# Fitting a helical minibinder to cyclin-B3

This site on G2/mitotic-specific cyclin-B3 from Neoptera mixes oily side chains with long, positively charged ones. A binder has to cover methionine, isoleucine and phenylalanine surfaces without burying the neighboring arginines and lysines unpaired. All structures here were generated by modelling, and the effects on binding were predicted by scoring those interfaces, with nothing measured.

Target sequence: MEINLLKVCDFDLGIPLSYRFLRRYARCAKVTMPVLTLARYILEYSLMDYATVSILDSKLAAASLYLALQMKKIGGWNETLQFYSGYRLEHIMSTVHLLNNGLHRKPREQLSTVRNKYSHKIFFEVAKTPLITNELLKP

Starting 85-residue minibinder: HRRRRREAELRRLFELALEFLEMAADYLDSEDGEELAEEHKRQLQQLYRDSVDDADFDLGEAEERFDRFVRRARREMEELRRRSQ

Folding the sequences together gives this model.
Amino acid sequence: MEINLLKVCDFDLGIPLSYRFLRRYARCAKVTMPVLTLARYILEYSLMDYATVSILDSKLAAASLYLALQMKKIGGWNETLQFYSGYRLEHIMSTVHLLNNGLHRKPREQLSTVRNKYSHKIFFEVAKTPLITNELLKP
Amino acid sequence: HRRRRREAELRRLFELALEFLEMAADYLDSEDGEELAEEHKRQLQQLYRDSVDDADFDLGEAEERFDRFVRRARREMEELRRRSQ
């Protein structure tokens, strides 16, 4: 089955819609560049996974940001993020688990390229961030 | 083979740095952030051209110059972010 080409190859091949949601949520949460970069890595990684094809872009972005905050041990899903995303934590947790499971699996060819990119110092080596178990992610 | 690998890695460093600058400018989403990013892009382009044109360039030295540039650019963008947020 083809990768979700519409999300990757939209009209101008610019910023996918999910990246726009992520930027908005990240700005509202006032996250630092390293946290944003980790969330973007998680999101870009997820777009290569067929399991995410039916998930709303806004939910993917919210879940990616939450997972990044948890992996960096910075915080959780506060009232600001709930307000701006429209998601309660309970509503995104299954997506968060799906994304986290993806990070734990052995990378395939295209995923290795994404991981290599985000392992570079230019991107704060965010792909080297220690993984977290789903048990530790519970609200 | 070495020269071609060397040039390919230099191009990769340039492309990665450019993507970072675009991501950061997009995140700052301000006139000041866009202006800073354009200045950094011009500096990056000059760094790349200087590295390619150096007949005796050492990939290790080039990587160090790119790393120093990126660290400075990150610091300036983070300061702008803190001031604007």

In the starting model, the binder's first helix ran from a target loop bearing His120, Ile122, Phe123 and Phe124 to a largely helical region around target Arg23, Arg27 and Met33. The binder's third helix also touched that loop.

## Round 1: Asp26Thr

Binder Asp26, late in the first helix, lay against target Arg23 and formed a salt bridge with it. With threonine there, the design ranked lower than the start.

Threonine still touched Arg23 but could not pair with its charge, and binder Tyr27 lost its packing and hydrogen bond with target Ala26. A side chain branched so near the backbone may have unsettled this end of the helix.

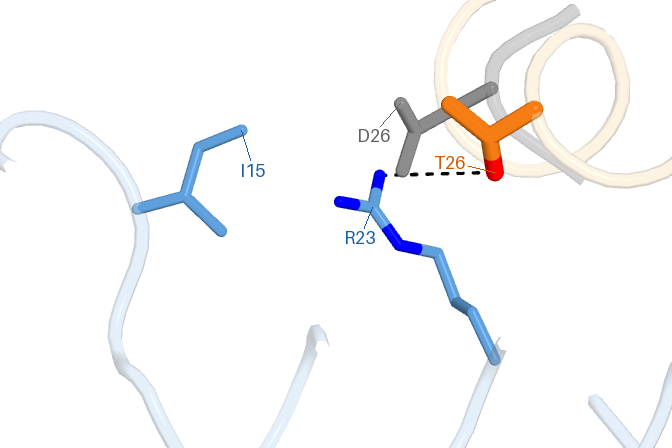
Asp26Thr near target Ile15 and Arg23, with the old side chain in gray, the new one in orange and target residues in blue. Dashes in these pictures mark polar contacts in a single prediction; the description keeps to bonds found in a majority of the models.

## Round 2: Arg12Val, Asp67Glu and Glu78Leu

These binder residues were peripheral: Arg12 grazed target Asn116 and Lys117, while on the third helix Asp67 grazed Lys121 and Glu78 grazed Thr32 and Met33. Predicted binding was much weaker after the changes.

Glu67 reached far enough to rest on target Lys121, but Val12 and Leu78 found no steady partner. Binder Tyr27 and Arg74 lost hydrogen bonds to the backbone of target Ala26 and Lys121, respectively. No single change could be blamed.

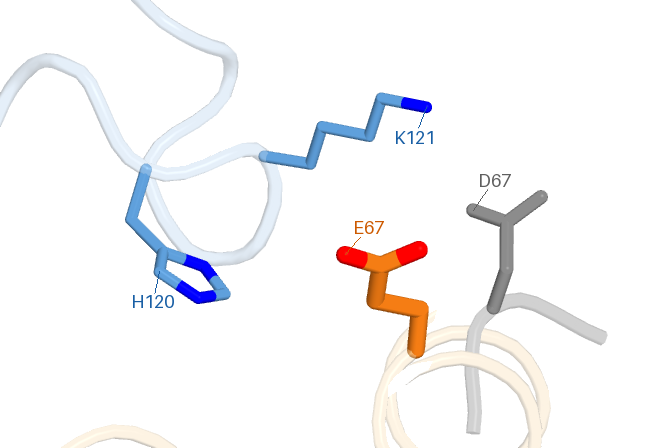
Asp67Glu beside target His120 and Lys121.

## Round 3: Ala24Phe, Val70Leu and Arg81Val

Binder Ala24 sat against target Met33, Val70 sat against Ile122, and Arg81 skimmed Lys30 through Thr32. The combination was predicted to be deleterious.

Phe24 and Leu70 reached only the partners their predecessors had, and Val81 made no lasting contact. The same backbone hydrogen bonds disappeared as in round 2, so the added bulk may have nudged the helices out of place.

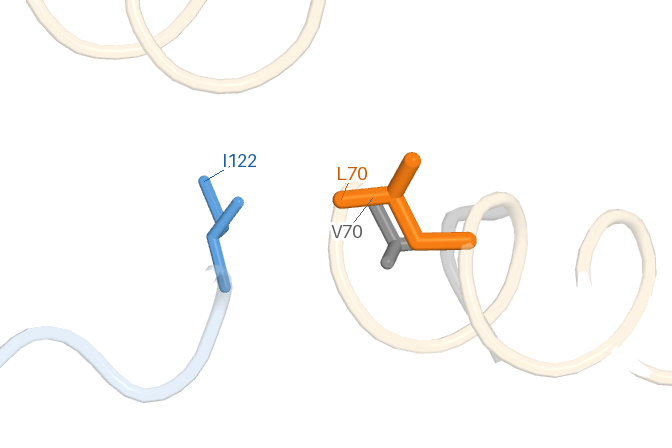
Val70Leu at target Ile122, with the old binder superimposed on the new pose.

## Round 4: Tyr27Glu

Binder Tyr27, at the end of the first helix, nestled among target Ala26, Arg27, Met33 and Leu36, and hydrogen-bonded to the backbone of Ala26 and Val31. Glutamate reduced predicted binding, leaving the start as the best design so far.

Glu27 retained contact with Arg27 and Leu36 and the bond from its own backbone to Arg27, but lost the bonds to Ala26 and Val31. The pocket appeared to suit a large ring tipped with a hydrogen-bond donor, and a carboxylate offers neither feature.

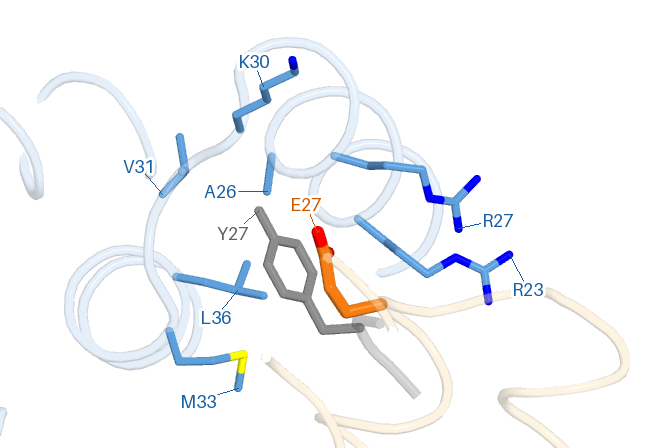
Tyr27Glu among target Ala26, Arg27, Val31, Met33 and Leu36.

## Round 5: Leu28Phe

Binder Leu28, in the loop after the first helix, leaned on target Met33. The phenylalanine variant ranked higher and became the best design so far.

Phe28 kept that partner, and binder Phe20 and Arg74 now reached Met33 too. Aromatic rings pack well against methionine's polarizable sulfur, and fuller coverage plausibly outweighed the loss of Arg74's bond to target Lys121 and the approach of binder Arg81 to the like-charged target Arg27.

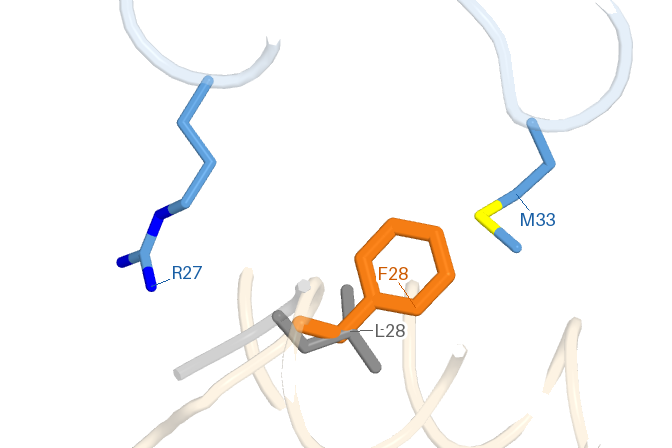
Leu28Phe next to target Arg27 and Met33.

## Round 6: Leu13Ser

Binder Leu13, on the first helix, only brushed target His120 and Ile122. Against the Phe28 design, serine was predicted to be strongly deleterious.

The binder shifted on the target, with Ser13 just skimming Ile122. Binder Arg74 traded Met33 for the backbone of target Lys121 and Ile122, and Tyr27 lost its bond to target Ala26. Leucine may have helped seat the helix in this design, though its light contacts did not explain so large an effect.

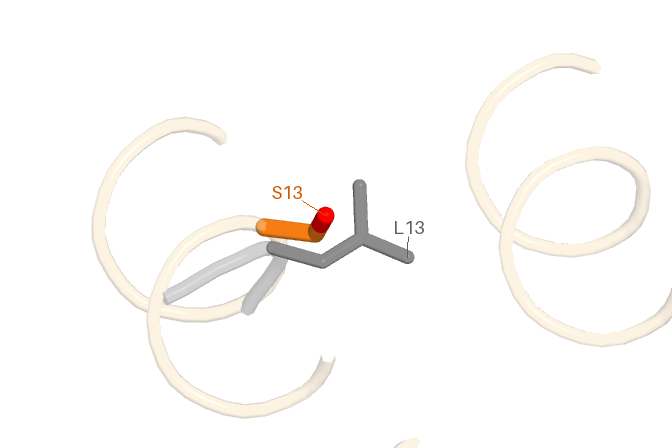
Leu13Ser, with the old binder overlaid on the new pose and no target residue near enough to draw.

## Round 7: Glu31Pro, Asp58Ser and Asp67Val

Binder Glu31 and Asp58 lay in loops without steady target contact, while Asp67 now rested on target Lys121. Predicted binding improved, and all three changes were carried forward.

Pro31 and Ser58 stayed clear of the target, and Val67 lay against Lys121, whose hydrocarbon stem can accept a nonpolar neighbor. Binder Met23 picked up target Met33 and Phe123, although Tyr27 let go of Met33. Loop stiffening by proline could also have helped, but the contributions were not separated.

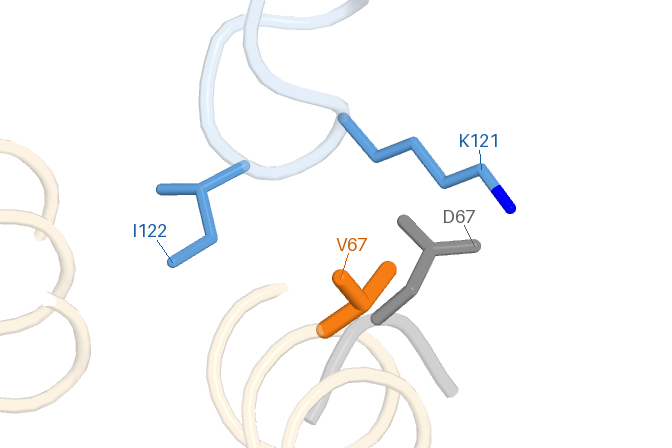
Asp67Val beside target Lys121 and Ile122.

## Round 8: Leu13Lys, Leu16Met and Phe28Val

Binder Leu13 lightly touched target His120 and Ile122, Leu16 lay across Lys117, His120 and Phe123, and Phe28 covered Met33. This variant ranked far below the round 7 design.

Lys13 remained marginal and Met16 added Ile122, but Val28 had no steady target contact. Binder Phe20 also came off target Ile122 and Phe123. Lost aromatic packing at both ends of the site was a likely cause.

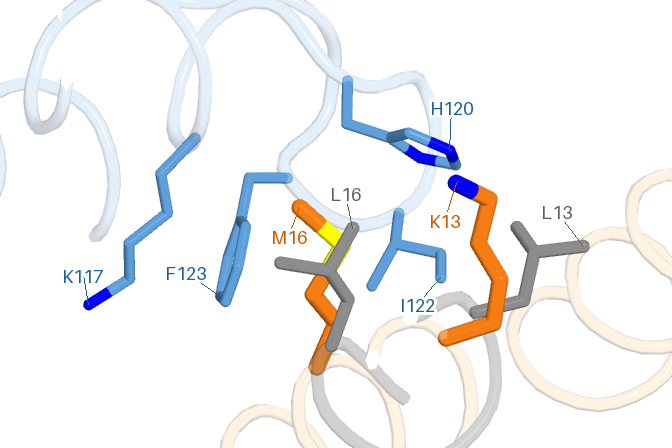
Leu16Met and Leu13Lys facing target Lys117, His120, Ile122 and Phe123.

## Round 9: Tyr27Val

Binder Tyr27 still lay against target Ala26, Arg27 and Leu36 and bonded to the backbone of Ala26 and Val31. With valine, predicted binding was sharply reduced.

Val27 barely reached the pocket walls and made no hydrogen bonds, and binder Phe20 again left target Ile122 and Phe123. Together with the glutamate result, this suggested that the position needed tyrosine's reach and hydroxyl, with hydrophobicity alone being insufficient.

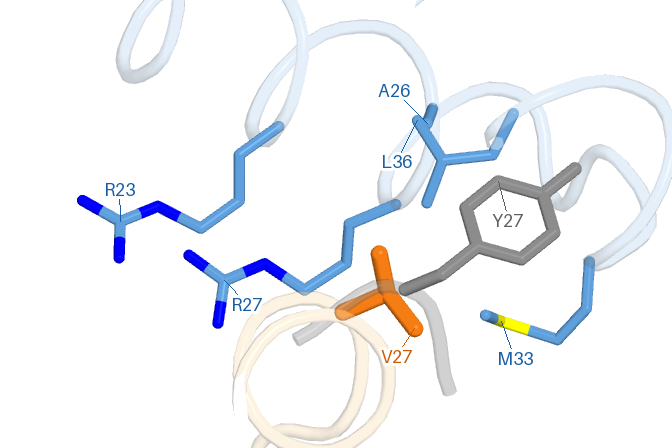
Tyr27Val near target Ala26, Arg27, Met33 and Leu36, with the old binder aligned to the new pose.

## Round 10: Phe20Leu, Met23Leu and Asp26Glu

Along the binder's first helix, Phe20 spanned target Met33, Ile122, Phe123 and Phe124; Met23 touched Met33, Thr37, Arg40 and Phe123; and Asp26 paired with Arg23. The set was predicted to be roughly neutral and was not kept.

Leu20 gave up Phe124, Leu23 exchanged Thr37 and Phe123 for Leu36, and Glu26 preserved the salt bridge. Each replacement kept the broad chemistry of its position, which probably explained the tolerance.

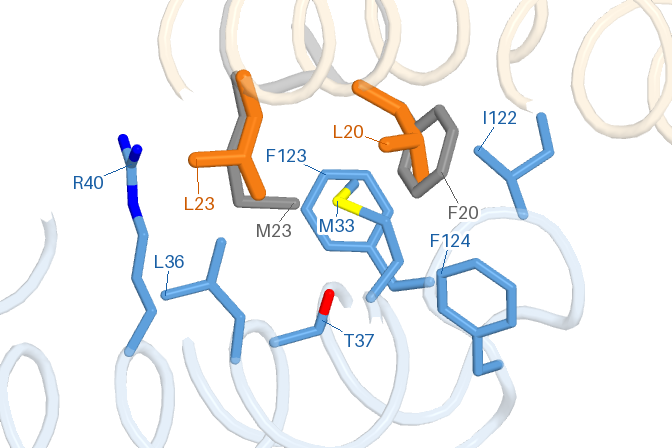
Phe20Leu and Met23Leu against target Met33, Leu36, Arg40, Ile122, Phe123 and Phe124.

## Round 11: Arg12Phe

Binder Arg12 sat at the rim, in glancing contact with target Asn116 and His120. Phenylalanine gave weaker predicted binding.

The ring merely grazed His120. Binder Leu13 and Leu16 gained packing on the target loop, but Tyr27 lost its hold on target Ala26 and Arg71 lost its bond to the Lys121 backbone. This rim position seemed to offer no pocket for a hydrophobic group.

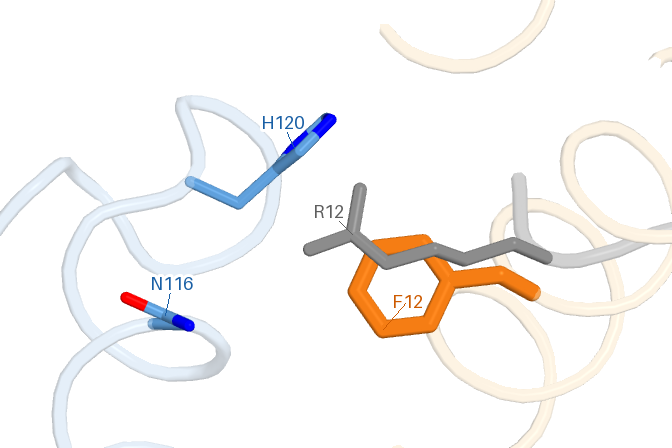
Arg12Phe near target Asn116 and His120.

## Round 12: Leu13Ser, Leu16Tyr and Asp29Pro

Binder Leu13 brushed target His120 and Ile122, Leu16 rested on Lys117, His120 and Phe123, and the loop residue Asp29 skimmed Arg27. The resulting design ranked higher and replaced the round 7 design as the best so far.

Ser13 hydrogen-bonded to His120, Tyr16 extended the packing to Ile122, and Pro29 settled against Arg27. Binder Glu19 gained a salt bridge to target Arg40. Serine alone had fared poorly in round 6, so its effect evidently depended on context. The larger Tyr16, a helical turn away, may have supplied the bulk that serine removed, though no variant isolated this.

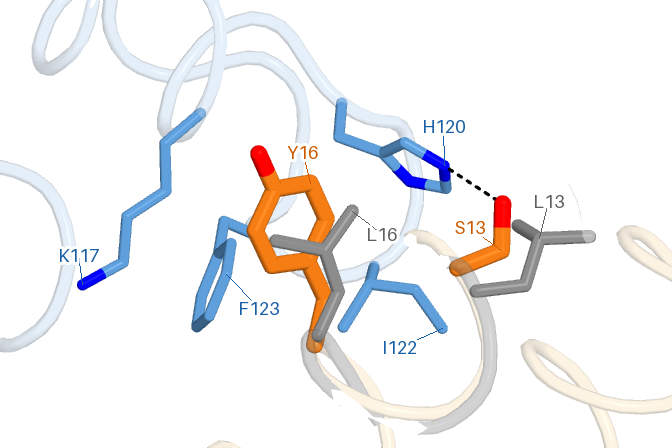
Leu16Tyr and Leu13Ser alongside target Lys117, His120, Ile122 and Phe123.

## Round 13: Asp26Ala

Binder Asp26 still formed its salt bridge with target Arg23, and its backbone bonded to target Arg27. Alanine left predicted binding essentially unchanged, and aspartate was retained.

Ala26 kept the packing on Arg23 and the backbone bond, so the charge pair appeared dispensable here. Alanine and glutamate both suit helices better than threonine does, which could account for round 1, although that round used a different parent design.

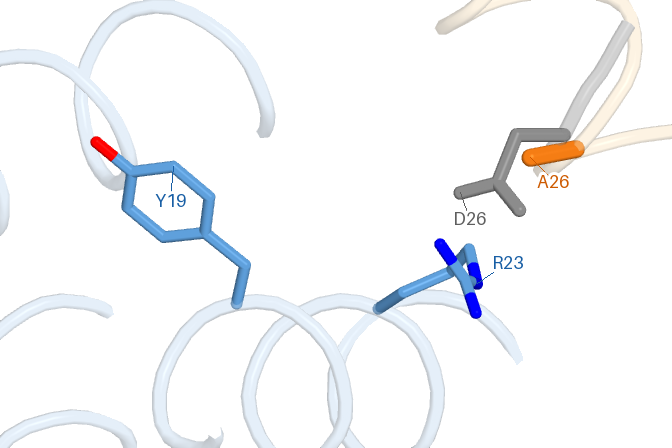
Asp26Ala beside target Tyr19 and Arg23.

## Round 14: Arg6Leu, Arg71Met and Arg74Ala

Binder Arg6 had no steady target partner. On the third helix, Arg71 bonded to the backbone of target Lys121 and Ile122 and lay on Phe124, while Arg74 touched Met33. The variant ranked about level with the best design so far and was set aside.

Met71 kept only the Phe124 contact, and neither Leu6 nor Ala74 engaged the target. These arginine contacts therefore looked secondary, unless the changes offset one another.

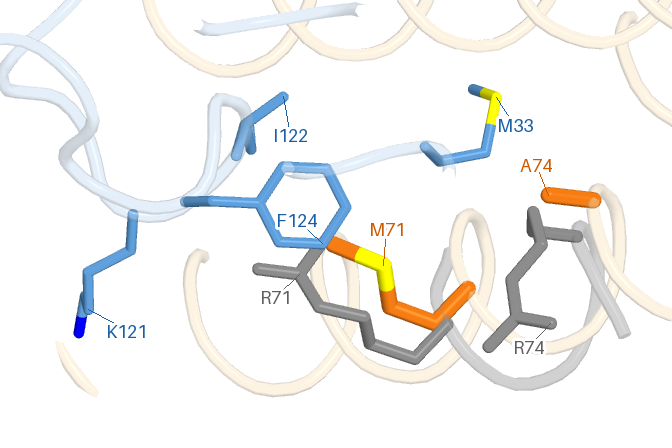
Arg71Met and Arg74Ala near target Met33, Lys121, Ile122 and Phe124.

## Round 15: Asp26Ala, His40Tyr and Arg71His

Binder Asp26 paired with target Arg23, His40 on the second helix lacked steady target contact, and Arg71 held the target loop at Lys121, Ile122 and Phe124. The changes were predicted to be about neutral, and none was adopted.

Ala26 behaved as before, Tyr40 stayed off the target, and His71 reproduced arginine's hydrogen bonds and packing. Histidine, also a donor with a flat face, seemed an adequate substitute.

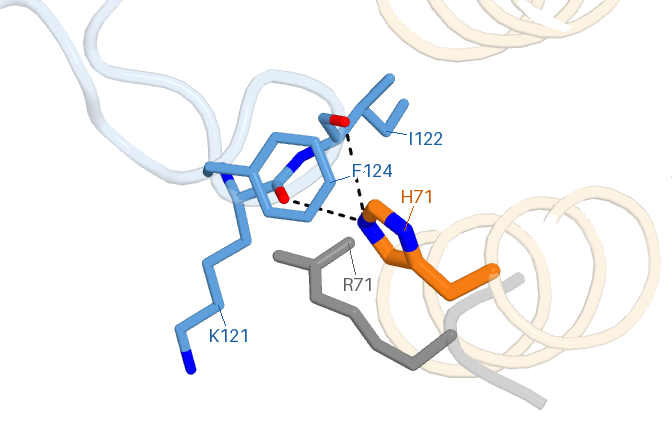
Arg71His against target Lys121, Ile122 and Phe124.

## Round 16: Phe20Arg, Ala24Ile and Phe28Glu

Binder Phe20 linked target Met33 with Ile122, Phe123 and Phe124, Ala24 grazed Met33, and Phe28 lay on it. Predicted binding was reduced.

Arg20 stayed on the target loop and bonded to the Ile122 backbone, while Glu28 rested on target Arg27. Both left Met33, as did binder Met23. Ile24 did reach Met33, but probably could not make up for the lost nonpolar cover.

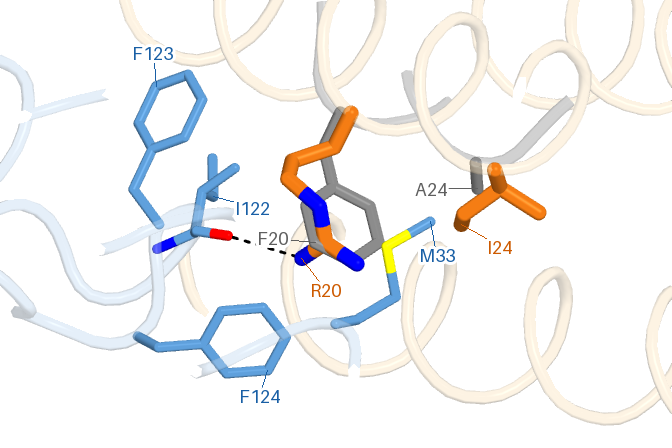
Phe20Arg and Ala24Ile near target Met33, Ile122, Phe123 and Phe124.

## Round 17: Phe28Val

Binder Phe28, whose partner was target Met33, was the only residue changed. With valine, the design ranked much lower.

Val28 made no steady contact. Across the site, binder Ser13 lost its bond to target His120, and Phe20 lifted off Ile122 and Phe123. This change alone could thus have accounted for round 8, and it suggested that Phe28 helped position the whole first helix.

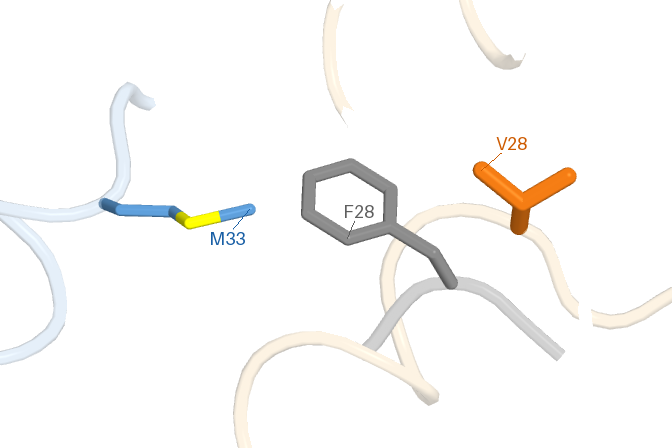
Phe28Val beside target Met33.

## The resulting design

The round 12 design was the best overall. It carried Leu13Ser, Leu16Tyr, Leu28Phe, Asp29Pro, Glu31Pro, Asp58Ser and Asp67Val, ranked far above the start, and had a confidently predicted interface.

Final sequence: HRRRRREAELRRSFEYALEFLEMAADYFPSPDGEELAEEHKRQLQQLYRDSVDDADFSLGEAEERFVRFVRRARREMEELRRRSQ

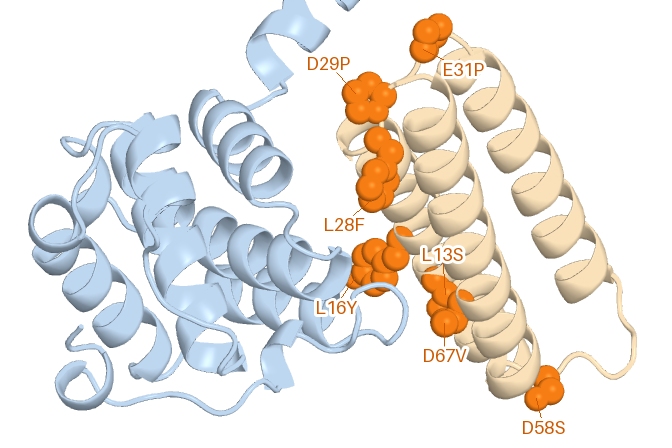
The final complex, with the target in pale blue, the binder in pale orange and side chains that differ from the start as orange spheres.

## What the predictions favor at this site

The predictions favor a helix anchored by neighboring aromatic residues. Binder position 27 did best as tyrosine, filling the pocket by target Ala26, Arg27 and Leu36 and bonding to the target backbone. Position 28 did best as phenylalanine on target Met33. Valine at either position was very costly, and designs with glutamate at either also ranked lower.

Binder positions 20 and 23 favor sizeable nonpolar side chains over target Met33 and the adjoining surface, with leucines tolerated. Against target His120, Ile122 and Phe123, the favored arrangement was Tyr16 with Ser13, introduced together with Pro29. Binder Glu19 paired with target Arg40 and Lys117, but was never varied.

Binder positions 26, 71 and 74 appeared more forgiving, even when a salt bridge or hydrogen bonds were lost. The predictions argue against threonine at 26, hydrophobic residues at the rim position 12, and shrinking position 13 on its own. They also warn against changes that pull binder Tyr27 from target Ala26, or binder Phe20 from target Ile122 and Phe123, since those losses repeatedly accompanied weaker predicted binding.